The site on this shikimate kinase from Salinicoccus mixes nonpolar side chains with charged ones and exposed backbone. A minibinder, here 72 residues long, must cover the greasy parts without stranding polar groups that would otherwise be content in water.

Target sequence: MILVGFMGSGKSTVAKALGERLGLDVMELDAEIYALSGKTIPEIFAEEGEEGFRNYEYRVLSSACENDGIISTGGGIITHDDSYEMIRKTDRKVIFLNATFDSLYERISDDNSRPLASQPREHVKALYDSRIERYRNAADHEVDTACGLEDTVEAILNLTR

Starting binder: GKEELLEEYKKYVKEMPEDFQSPFYDLMENYPKMSDEEIKKLIDNLKELIKLYKKENKKEFYEFIYEFFYKI

Predicted structure:
């Protein structure tokens, strides 16, 4: 199972809950990048830029797809064409965790201690709008997360029976 | 006004390492829809990044860049 969606959609939290319910390991792709590369994400950006980061993300996605478990992806993973095509073509279930832009932006902007919270609203809206079709085209199912964690998890379990 | 904020923003973008100027210029494409407060926050972020870079605090600099542009 692969979880996709914009930042603030709750992918990591939902993945953890699903892993507990299904007895499956959870693979957080950002954490897997360190395991594969021996480098922190800041080091990858320093040495190889965004292109290098997206290539590592693709490589850890490819490795994660060879194992059983729940894959939690970064929000920007579908912007890299090779990663997008891999997600679109997989035989694994792909779940798009969605919410309204207003809800997602509120979650993103709530943590004023992080650089992410200072993003201009219109820039975040443009990213959201630019990604929505790829999430939908890659996903087998779209789940609205407005109902909360437990209802979201139950919806996913019912869809994947 | 907003024109003065925009010129101040461009001034600080030029002080950034060249490899990281382009993402900040891309944000400016939306400036007509941005509030003065949003532009001021971006200027403050640029000032902090420039300080981190001048102090050779690479870890915090690249963590900010990743968090700000790419984690989303």
């Amino acid at each position: 199972m692969i979880l996709v969606g914009f930042m603030g959609s709750g992918k990591s939290t939902v993945a953890k809950a699903l892993g507990e319910r299904l007895g499956l390991d959870v693979m957080e792709l950002d954490a897997e990048i360190y395991a594969l590369s021996g480098k922190t994400i800041p080091e990858i950006f320093a040495e190889e830029g965004e292109e290098g980061f997206r290539n590592y993300e693709y490589r850890v996605l490819s490795s994660a797809c060879e194992n059983d478990g729940i894959i939690s992806t970064g929000g920007g993973i579908i912007t890299h064409d090779d990663s997008y095509e891999m997600i679109r073509k997989t035989d694994r279930k792909v779940i798009f965790l969605n919410a309204t832009f207003d809800s997602l932006y509120e979650r993103i902007s709530d943590d004023n201690s992080r650089p992410l919270a200072s993003q201009p609203r219109e820039h975040v809206k443009a990213l959201y709008d630019s990604r929505i079709e790829r999430y939908r085209n890659a996903a087998d199912h779209e789940v609205d997360t407005a109902c909360g964690l437990e209802d979201t998890v139950e919806a996913i379990l019912n869809l994947t029976r | 006004g907003k024109e003065e904020l925009l010129e101040e923003y461009k001034k600080y973008v030029k002080e950034m390492p060249e490899d990281f100027q382009s993402p900040f210029y891309d944000l400016m494409e939306n400036y007509p829809k941005m509030s003065d407060e949003e532009i001021k926050k971006l200027i403050d972020n640029l000032k902090e990044l420039i300080k981190l870079y001048k102090k050779e605090n690479k870890k915090e600099f690249y963590e900010f860049i990743y968090e700000f542009f790419y984690k989303i």

Every structure and binding effect described here is calculated, and none is measured. Each trial alters the template, meaning the best design so far, and is compared with it.

## Trial 1: The binder's tail

Q: Binder Lys71 lies against target Met7, close to the like-charged target Arg114. What does Lys71Pro do?

A: It is predicted to weaken binding, and the template stays. No reliable pose emerges. Proline removes the charge but also restricts the backbone, which may not suit this tail.

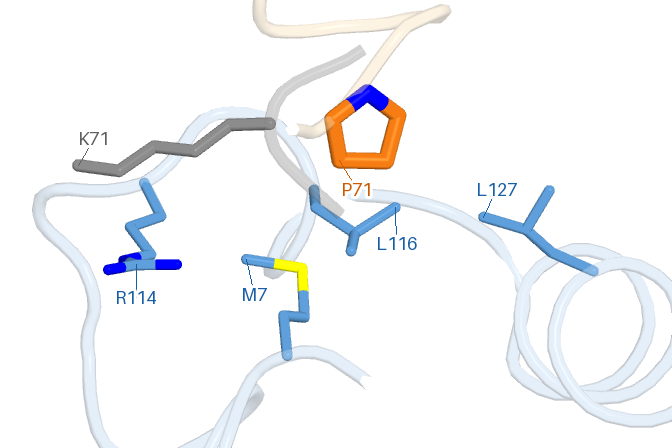
Lys71Pro near target Met7 and Arg114, with the old side chain gray, the new one orange and target residues blue. In every panel, a dashed line is a polar contact in that particular model; the text counts only contacts that most of the models share.

## Trial 2: Along helix 4

Q: Binder Lys59 grazes target Pro42, Glu67 forms a salt bridge with target Arg114, and Tyr70 rests on target Phe45 and Glu50. How does Lys59Ala + Glu67Arg + Tyr70Phe fare?

A: The calculation disfavors it, and the pose is uncertain. Facing one arginine with another is a plausible cause, though no change is isolated.

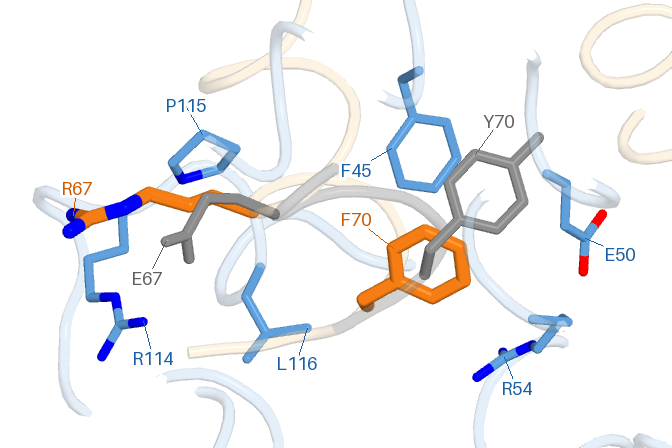
Tyr70Phe and Glu67Arg, laid onto the earlier pose, with target Phe45, Glu50 and Arg114.

## Trial 3: A loop position

Q: Met34, in the loop before the binder's helix 3, touches target Pro120. What about Met34Phe?

A: This change is predicted to strengthen binding and enters the template. The ring keeps target Pro120 and adds Glu122 and His123, so its broad face probably covers this patch better.

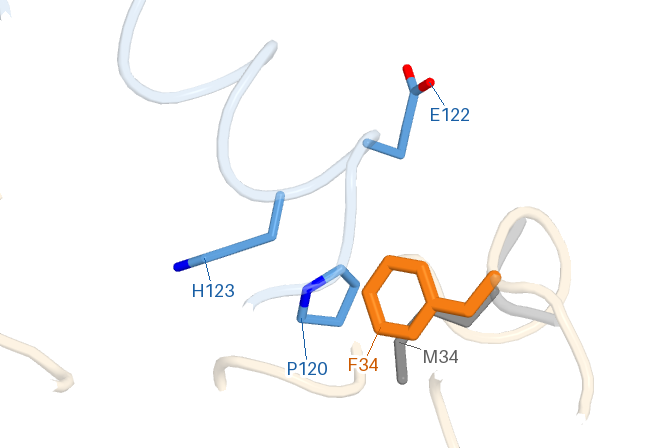
Met34Phe with target Pro120, Glu122 and His123.

## Trial 4: Helix 3

Q: Binder Glu38 sits on target Pro120 and hydrogen-bonds to the backbone of target Arg121. What follows from Glu38Thr?

A: It is predicted to be harmless but no real gain, so Glu38 stays. Threonine keeps target Pro120 and bonds to Glu122 instead, apparently an even trade.

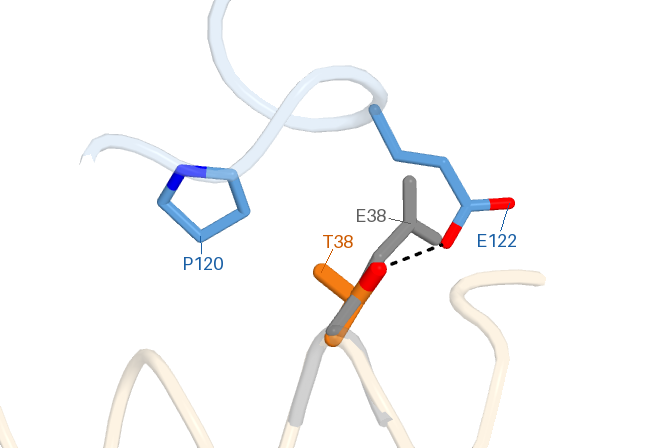
Glu38Thr with target Pro120 and Glu122, the old binder laid onto the new pose.

## Trial 5: Adding charges

Q: Binder Leu42 meets target Pro120, Tyr62 meets target Pro42 and Ala46, and Phe64 meets target Pro115. How does Leu42Glu + Tyr62Glu + Phe64Arg do?

A: It is predicted to impair binding severely, with no trustworthy pose. Charges pressed against these nonpolar residues would probably lose their water without finding partners.

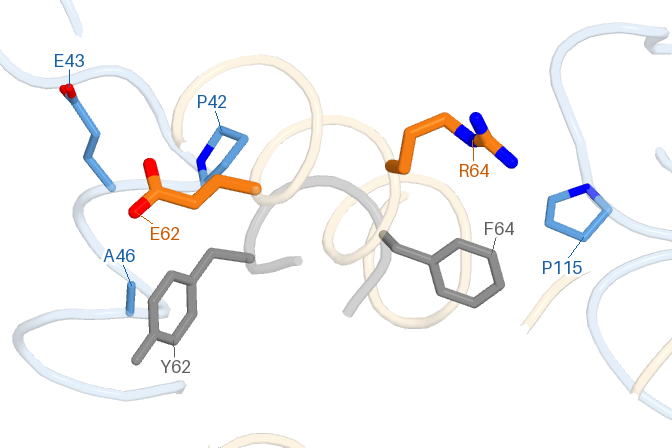
Tyr62Glu and Phe64Arg with target Pro42, Ala46 and Pro115.

## Trial 6: Ring or chain

Q: Binder Tyr70 leans on target Phe45 and Glu50. What is the effect of Tyr70Met?

A: Binding is predicted to weaken, so tyrosine remains. Methionine reaches both partners, but binder Tyr66 loses target Phe53 and binder Ile72 loses target Val124. A rigid ring may brace this end better.

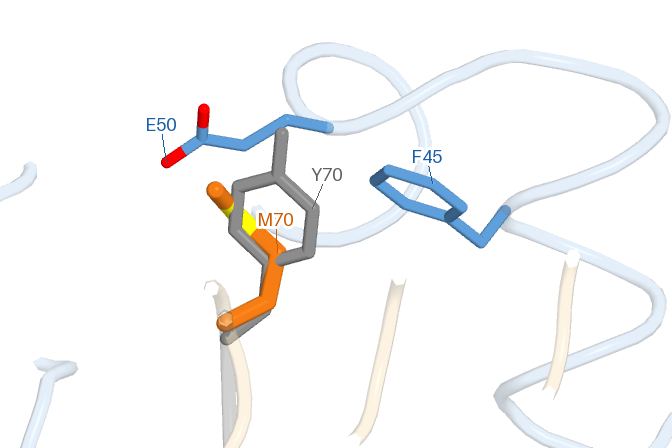
Tyr70Met with target Phe45 and Glu50.

## Trial 7: Three charged positions

Q: Binder Lys33 touches target Glu122, Glu38 bonds to the target Arg121 backbone, and Lys71 sits by target Met7 and Arg114. What does Lys33Leu + Glu38Arg + Lys71Arg bring?

A: The set is strongly disfavored by the calculation and yields no dependable pose. One suspect is Arg38, which cannot accept a backbone hydrogen bond as glutamate can and adds positive charge near target Arg121.

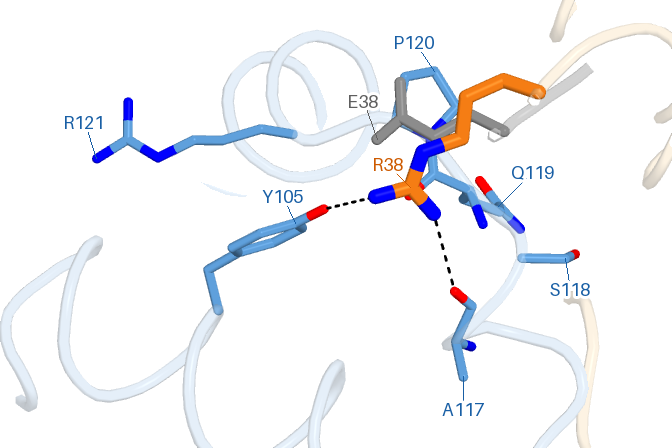
Glu38Arg with target Gln119, Pro120 and Arg121.

## Trial 8: Helix 2

Q: Neither Asp19 nor Pro23 of the binder has a steady target contact. What happens with Asp19Arg + Pro23Lys?

A: The pair is predicted to improve binding and is carried forward. Arg19 hydrogen-bonds to the backbone of target Phe45 and Ala46, Lys23 brushes target Glu50, and binder Tyr70 bonds to that glutamate. Positive charge seems to suit this edge, though removing a helical proline could also help.

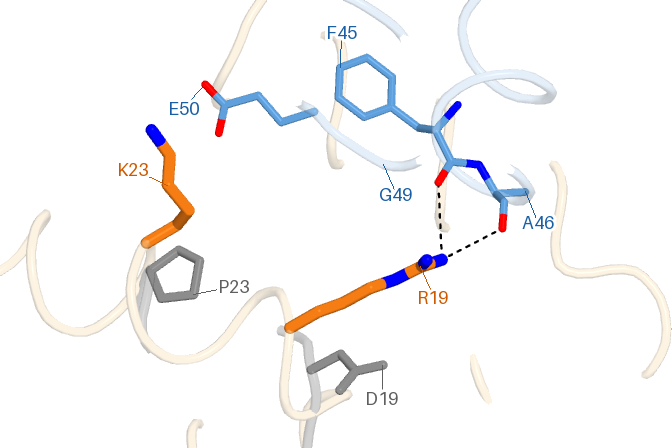
Asp19Arg and Pro23Lys with target Phe45, Ala46 and Glu50.

## Trial 9: Smaller and larger

Q: Binder Glu38 contacts target Pro120 and Arg121, while Phe68 lies on target Pro115 and Gln119. How does Glu38Ser + Phe68Trp fare?

A: It is predicted to be very harmful. Ser38 bonds to target Glu122 but leaves Pro120 and Arg121, and Trp68 loses target Pro115. Since threonine is tolerated at 38, lost packing there or excess bulk at 68 may be responsible.

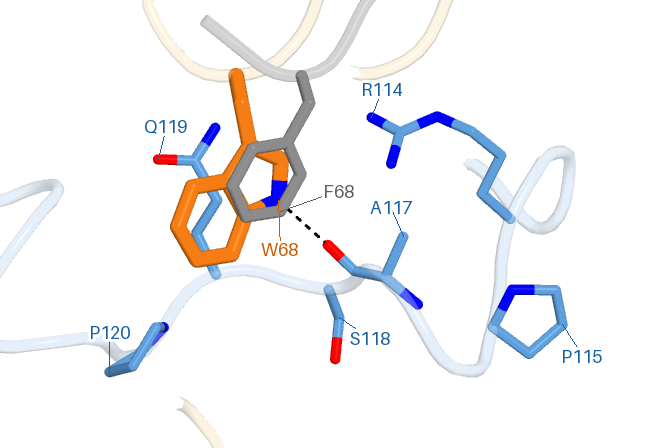
Phe68Trp with target Pro115, Ser118 and Gln119.

## Trial 10: Close relatives

Q: Binder Leu42 rests on target Pro120, and Glu63 on target Pro42. What comes of Leu42Ile + Glu63Gln?

A: The calculation disfavors it heavily. Both contacts survive, yet the salt bridge from binder Glu67 to target Arg114 disappears. Isoleucine's branching near the backbone might disturb helix 3, but the local contacts do not explain so large an effect.

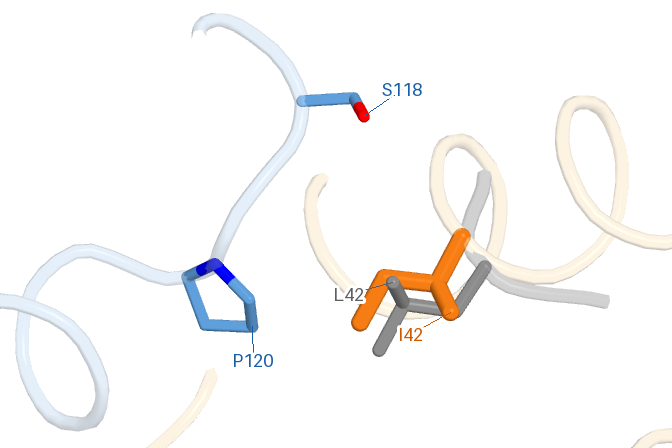
Leu42Ile with target Ser118 and Pro120.

## Trial 11: The terminal residue

Q: Binder Lys41 has no steady contact, while Ile72 nestles among target Phe6, Met7, Leu116, Val124 and Leu127. What does Lys41Glu + Ile72Pro do?

A: Together they are predicted to impair binding. Glu41 reaches target Ser118 and Pro72 gains a backbone bond to target Gly76, but target Phe6, Val124 and Leu127 are left behind. Proline likely fills this hydrophobic pocket poorly.

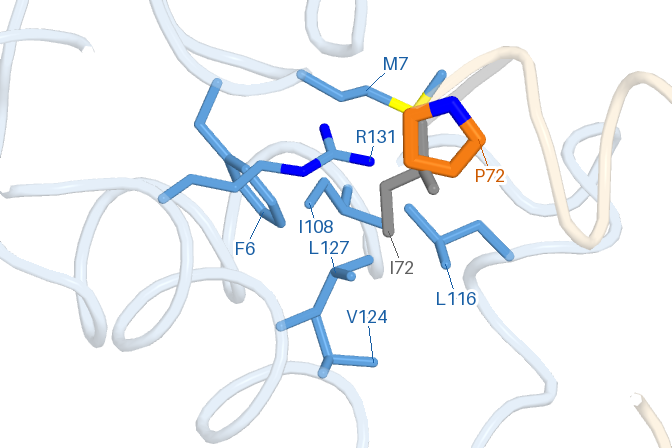
Ile72Pro with target Phe6, Met7, Val124 and Leu127.

## Trial 12: The face of helix 4

Q: Binder Glu63 touches target Pro42, Phe64 touches target Pro115, and Phe68 spans target Pro115 and Gln119. How does Glu63Gln + Phe64Ile + Phe68Met do?

A: The trio is favored by the calculation and becomes the template. Gln63 adds target Arg114, Ile64 moves to target Leu116 and Ala117, and Met68 meets target Ala117 and Gln119. Binder Lys23 now forms a salt bridge with target Glu50. Slimmer side chains may fit this stretch better. Glu63Gln's presence here also casts suspicion on Leu42Ile in trial 10.

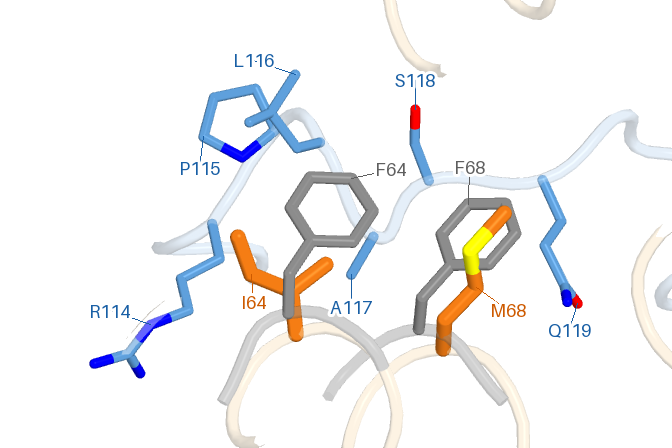
Phe68Met and Phe64Ile with target Pro115, Leu116, Ala117 and Gln119.

## Trial 13: Trimming the end

Q: Binder Phe69 skims target Gln119, and Ile72 contacts target Phe6, Met7, Val124 and Leu127. What about Phe69Leu + Ile72Val?

A: Weaker binding is predicted, and neither change is kept. Leu69 still skims target Gln119, while Val72 loses target Val124, suggesting an underfilled pocket.

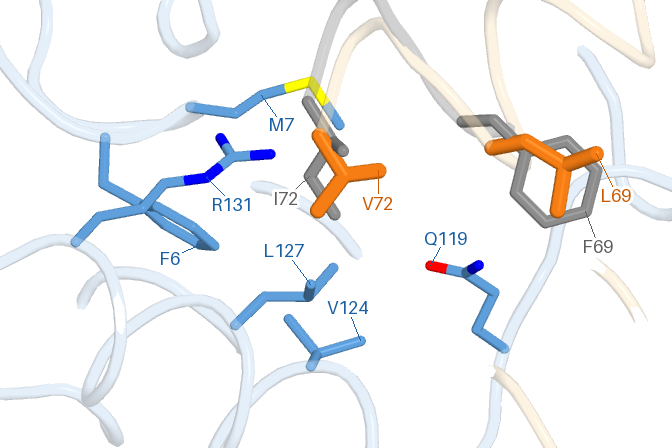
Ile72Val and Phe69Leu with target Phe6, Gln119, Val124 and Leu127.

## Trial 14: Redistributing bulk

Q: Binder Leu42 covers target Pro120, Tyr62 covers target Pro42, Phe45 and Ala46, and Met68 covers target Ala117 and Gln119. What follows from Leu42Ala + Tyr62Trp + Met68Val?

A: It is predicted to weaken binding greatly, and the binder cannot be placed with confidence. Shortening two contact residues may leave gaps, while tryptophan could crowd its site.

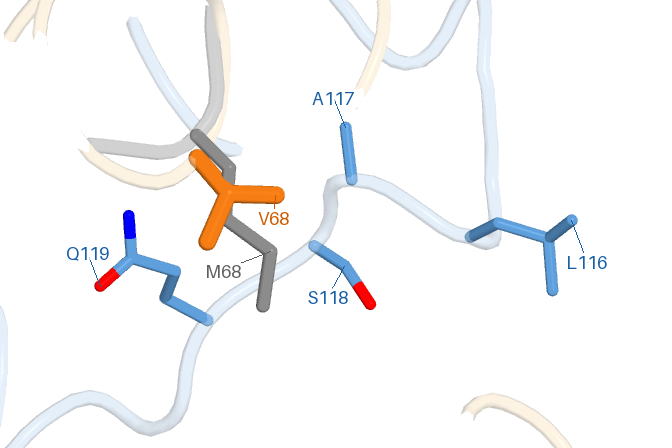
Met68Val with target Ala117 and Gln119.

## Trial 15: Helix 2 and its loop

Q: Binder Leu27, Lys33 and Phe34 together cover target Gln119, Pro120, Glu122 and His123. How does Leu27Val + Lys33Asp + Phe34Trp fare?

A: A large impairment of binding is predicted. Val27 loses target Gln119, Asp33 leaves the like-charged target Glu122, and Trp34 keeps only target Pro120. Any of these could matter, and a bigger ring evidently need not cover more.

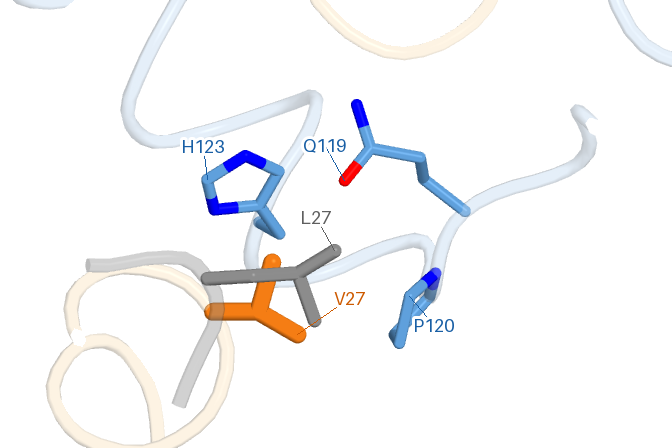
Leu27Val with target Gln119, Pro120 and His123.

## Trial 16: Two leucines

Q: Binder Asn45 touches target Leu116, and Phe69 only grazes target Gln119. What does Asn45Leu + Phe69Leu do?

A: The pair is predicted to be helpful and joins the template. The pose shifts: Leu45 settles on target Arg114 and Pro115, and binder Glu48 forms a salt bridge with that arginine. Leu69 has no steady contact, so nonpolar packing at 45 is the likelier explanation, though it is not tested alone.

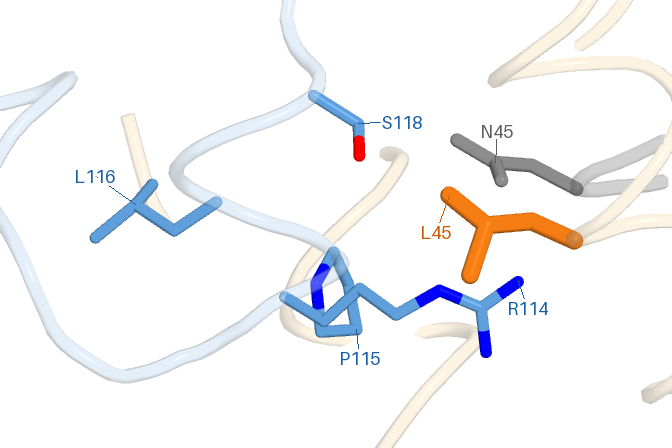
Asn45Leu with target Arg114, Pro115 and Leu116.

## Trial 17: One methyl group

Q: Binder Ile72 now contacts target Phe6, Leu116, Gln119 and Leu127. What does Ile72Val do by itself?

A: It is predicted to be very harmful, so isoleucine stays. Valine loses target Leu116, and binder Leu45, Ile64 and Glu67 all lose target Pro115. A well-filled pocket seems to steady the neighboring interface too.

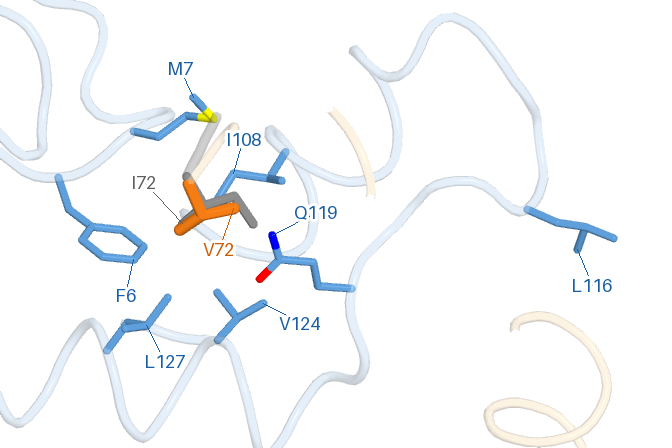
Ile72Val with target Phe6, Leu116, Gln119 and Leu127.

## Trial 18: Around an arginine

Q: Binder Leu45 lies on target Arg114 and Pro115, and Glu48 pairs with that arginine. What about Leu45Arg + Glu48Met?

A: The calculation strongly disfavors it. Arg45 bonds to the backbone of target Pro115 and Leu116, but Met48 only brushes the latter and the salt bridge is gone. The new bonds probably cannot repay the lost packing and charge pairing.

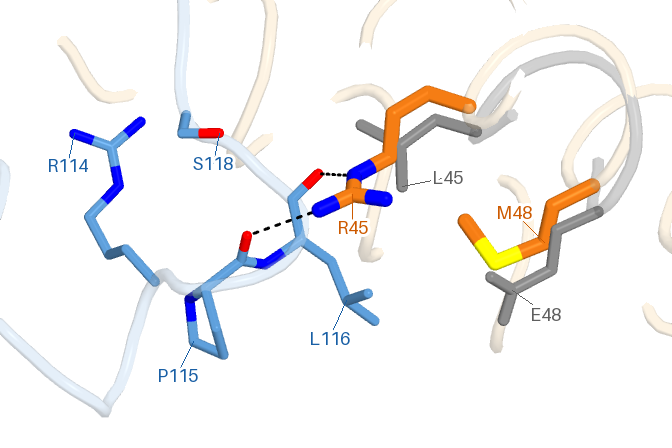
Leu45Arg and Glu48Met with target Arg114, Pro115 and Leu116.

## Trial 19: Moving polarity

Q: Binder Leu42 sits on target Pro120, and Tyr62 on target Ala46. What comes of Leu42Gln + Tyr62Phe?

A: Binding is predicted to weaken sharply, and the template stands. Both contacts persist and Phe62 adds target Pro42, but the pose shifts, and binder Leu27, Lys33 and Glu38 lose contacts with target Pro120, Glu122 and Arg121, respectively. Glutamine may suit the proline patch poorly, though the missing hydroxyl could contribute.

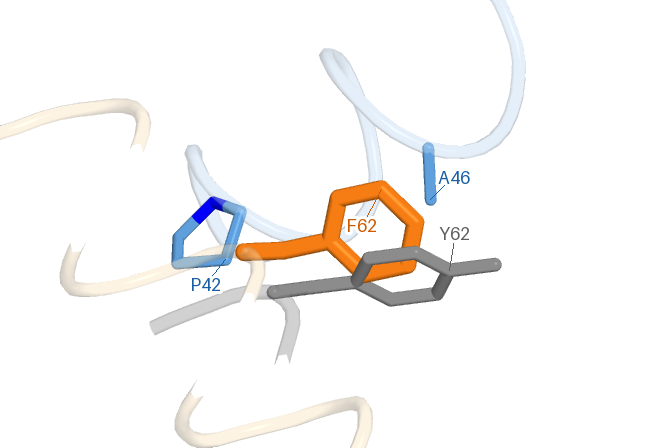
Tyr62Phe with target Pro42 and Ala46.

## What this target wants

The best design comes from trial 16 and carries Asp19Arg + Pro23Lys + Met34Phe + Asn45Leu + Glu63Gln + Phe64Ile + Phe68Met + Phe69Leu. It is predicted to bind far better than the start, with a confidently modelled interface.

Final binder: GKEELLEEYKKYVKEMPERFQSKFYDLMENYPKFSDEEIKKLIDLLKELIKLYKKENKKEFYQIIYEMLYKI

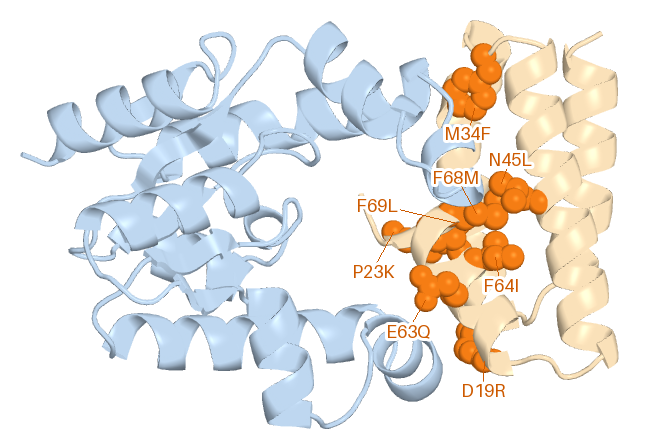
The final complex, with the target pale blue, the binder pale orange and side chains that differ from the start as orange spheres.

The predictions favor well-fitted nonpolar side chains. Binder Ile72 fills the pocket at target Phe6, Leu116 and Leu127. Binder Leu27, Phe34 and Leu42 cover target Pro120, while Leu45 and Ile64 cover target Pro115. Tyrosines at binder 62, 66 and 70 lie along the target surface around Phe45.

Around this packing, the calculations favor matched polar groups: binder Lys23 opposite target Glu50, binder Glu48 opposite target Arg114, and glutamate or threonine at binder 38.

They argue against shrinking Ile72, proline at binder 71 and methionine at 70. With less certainty, since these changes come in groups, they also disfavor replacing Leu42, tryptophan at binder 34, 62 or 68, and new positive charges beside the target's arginines.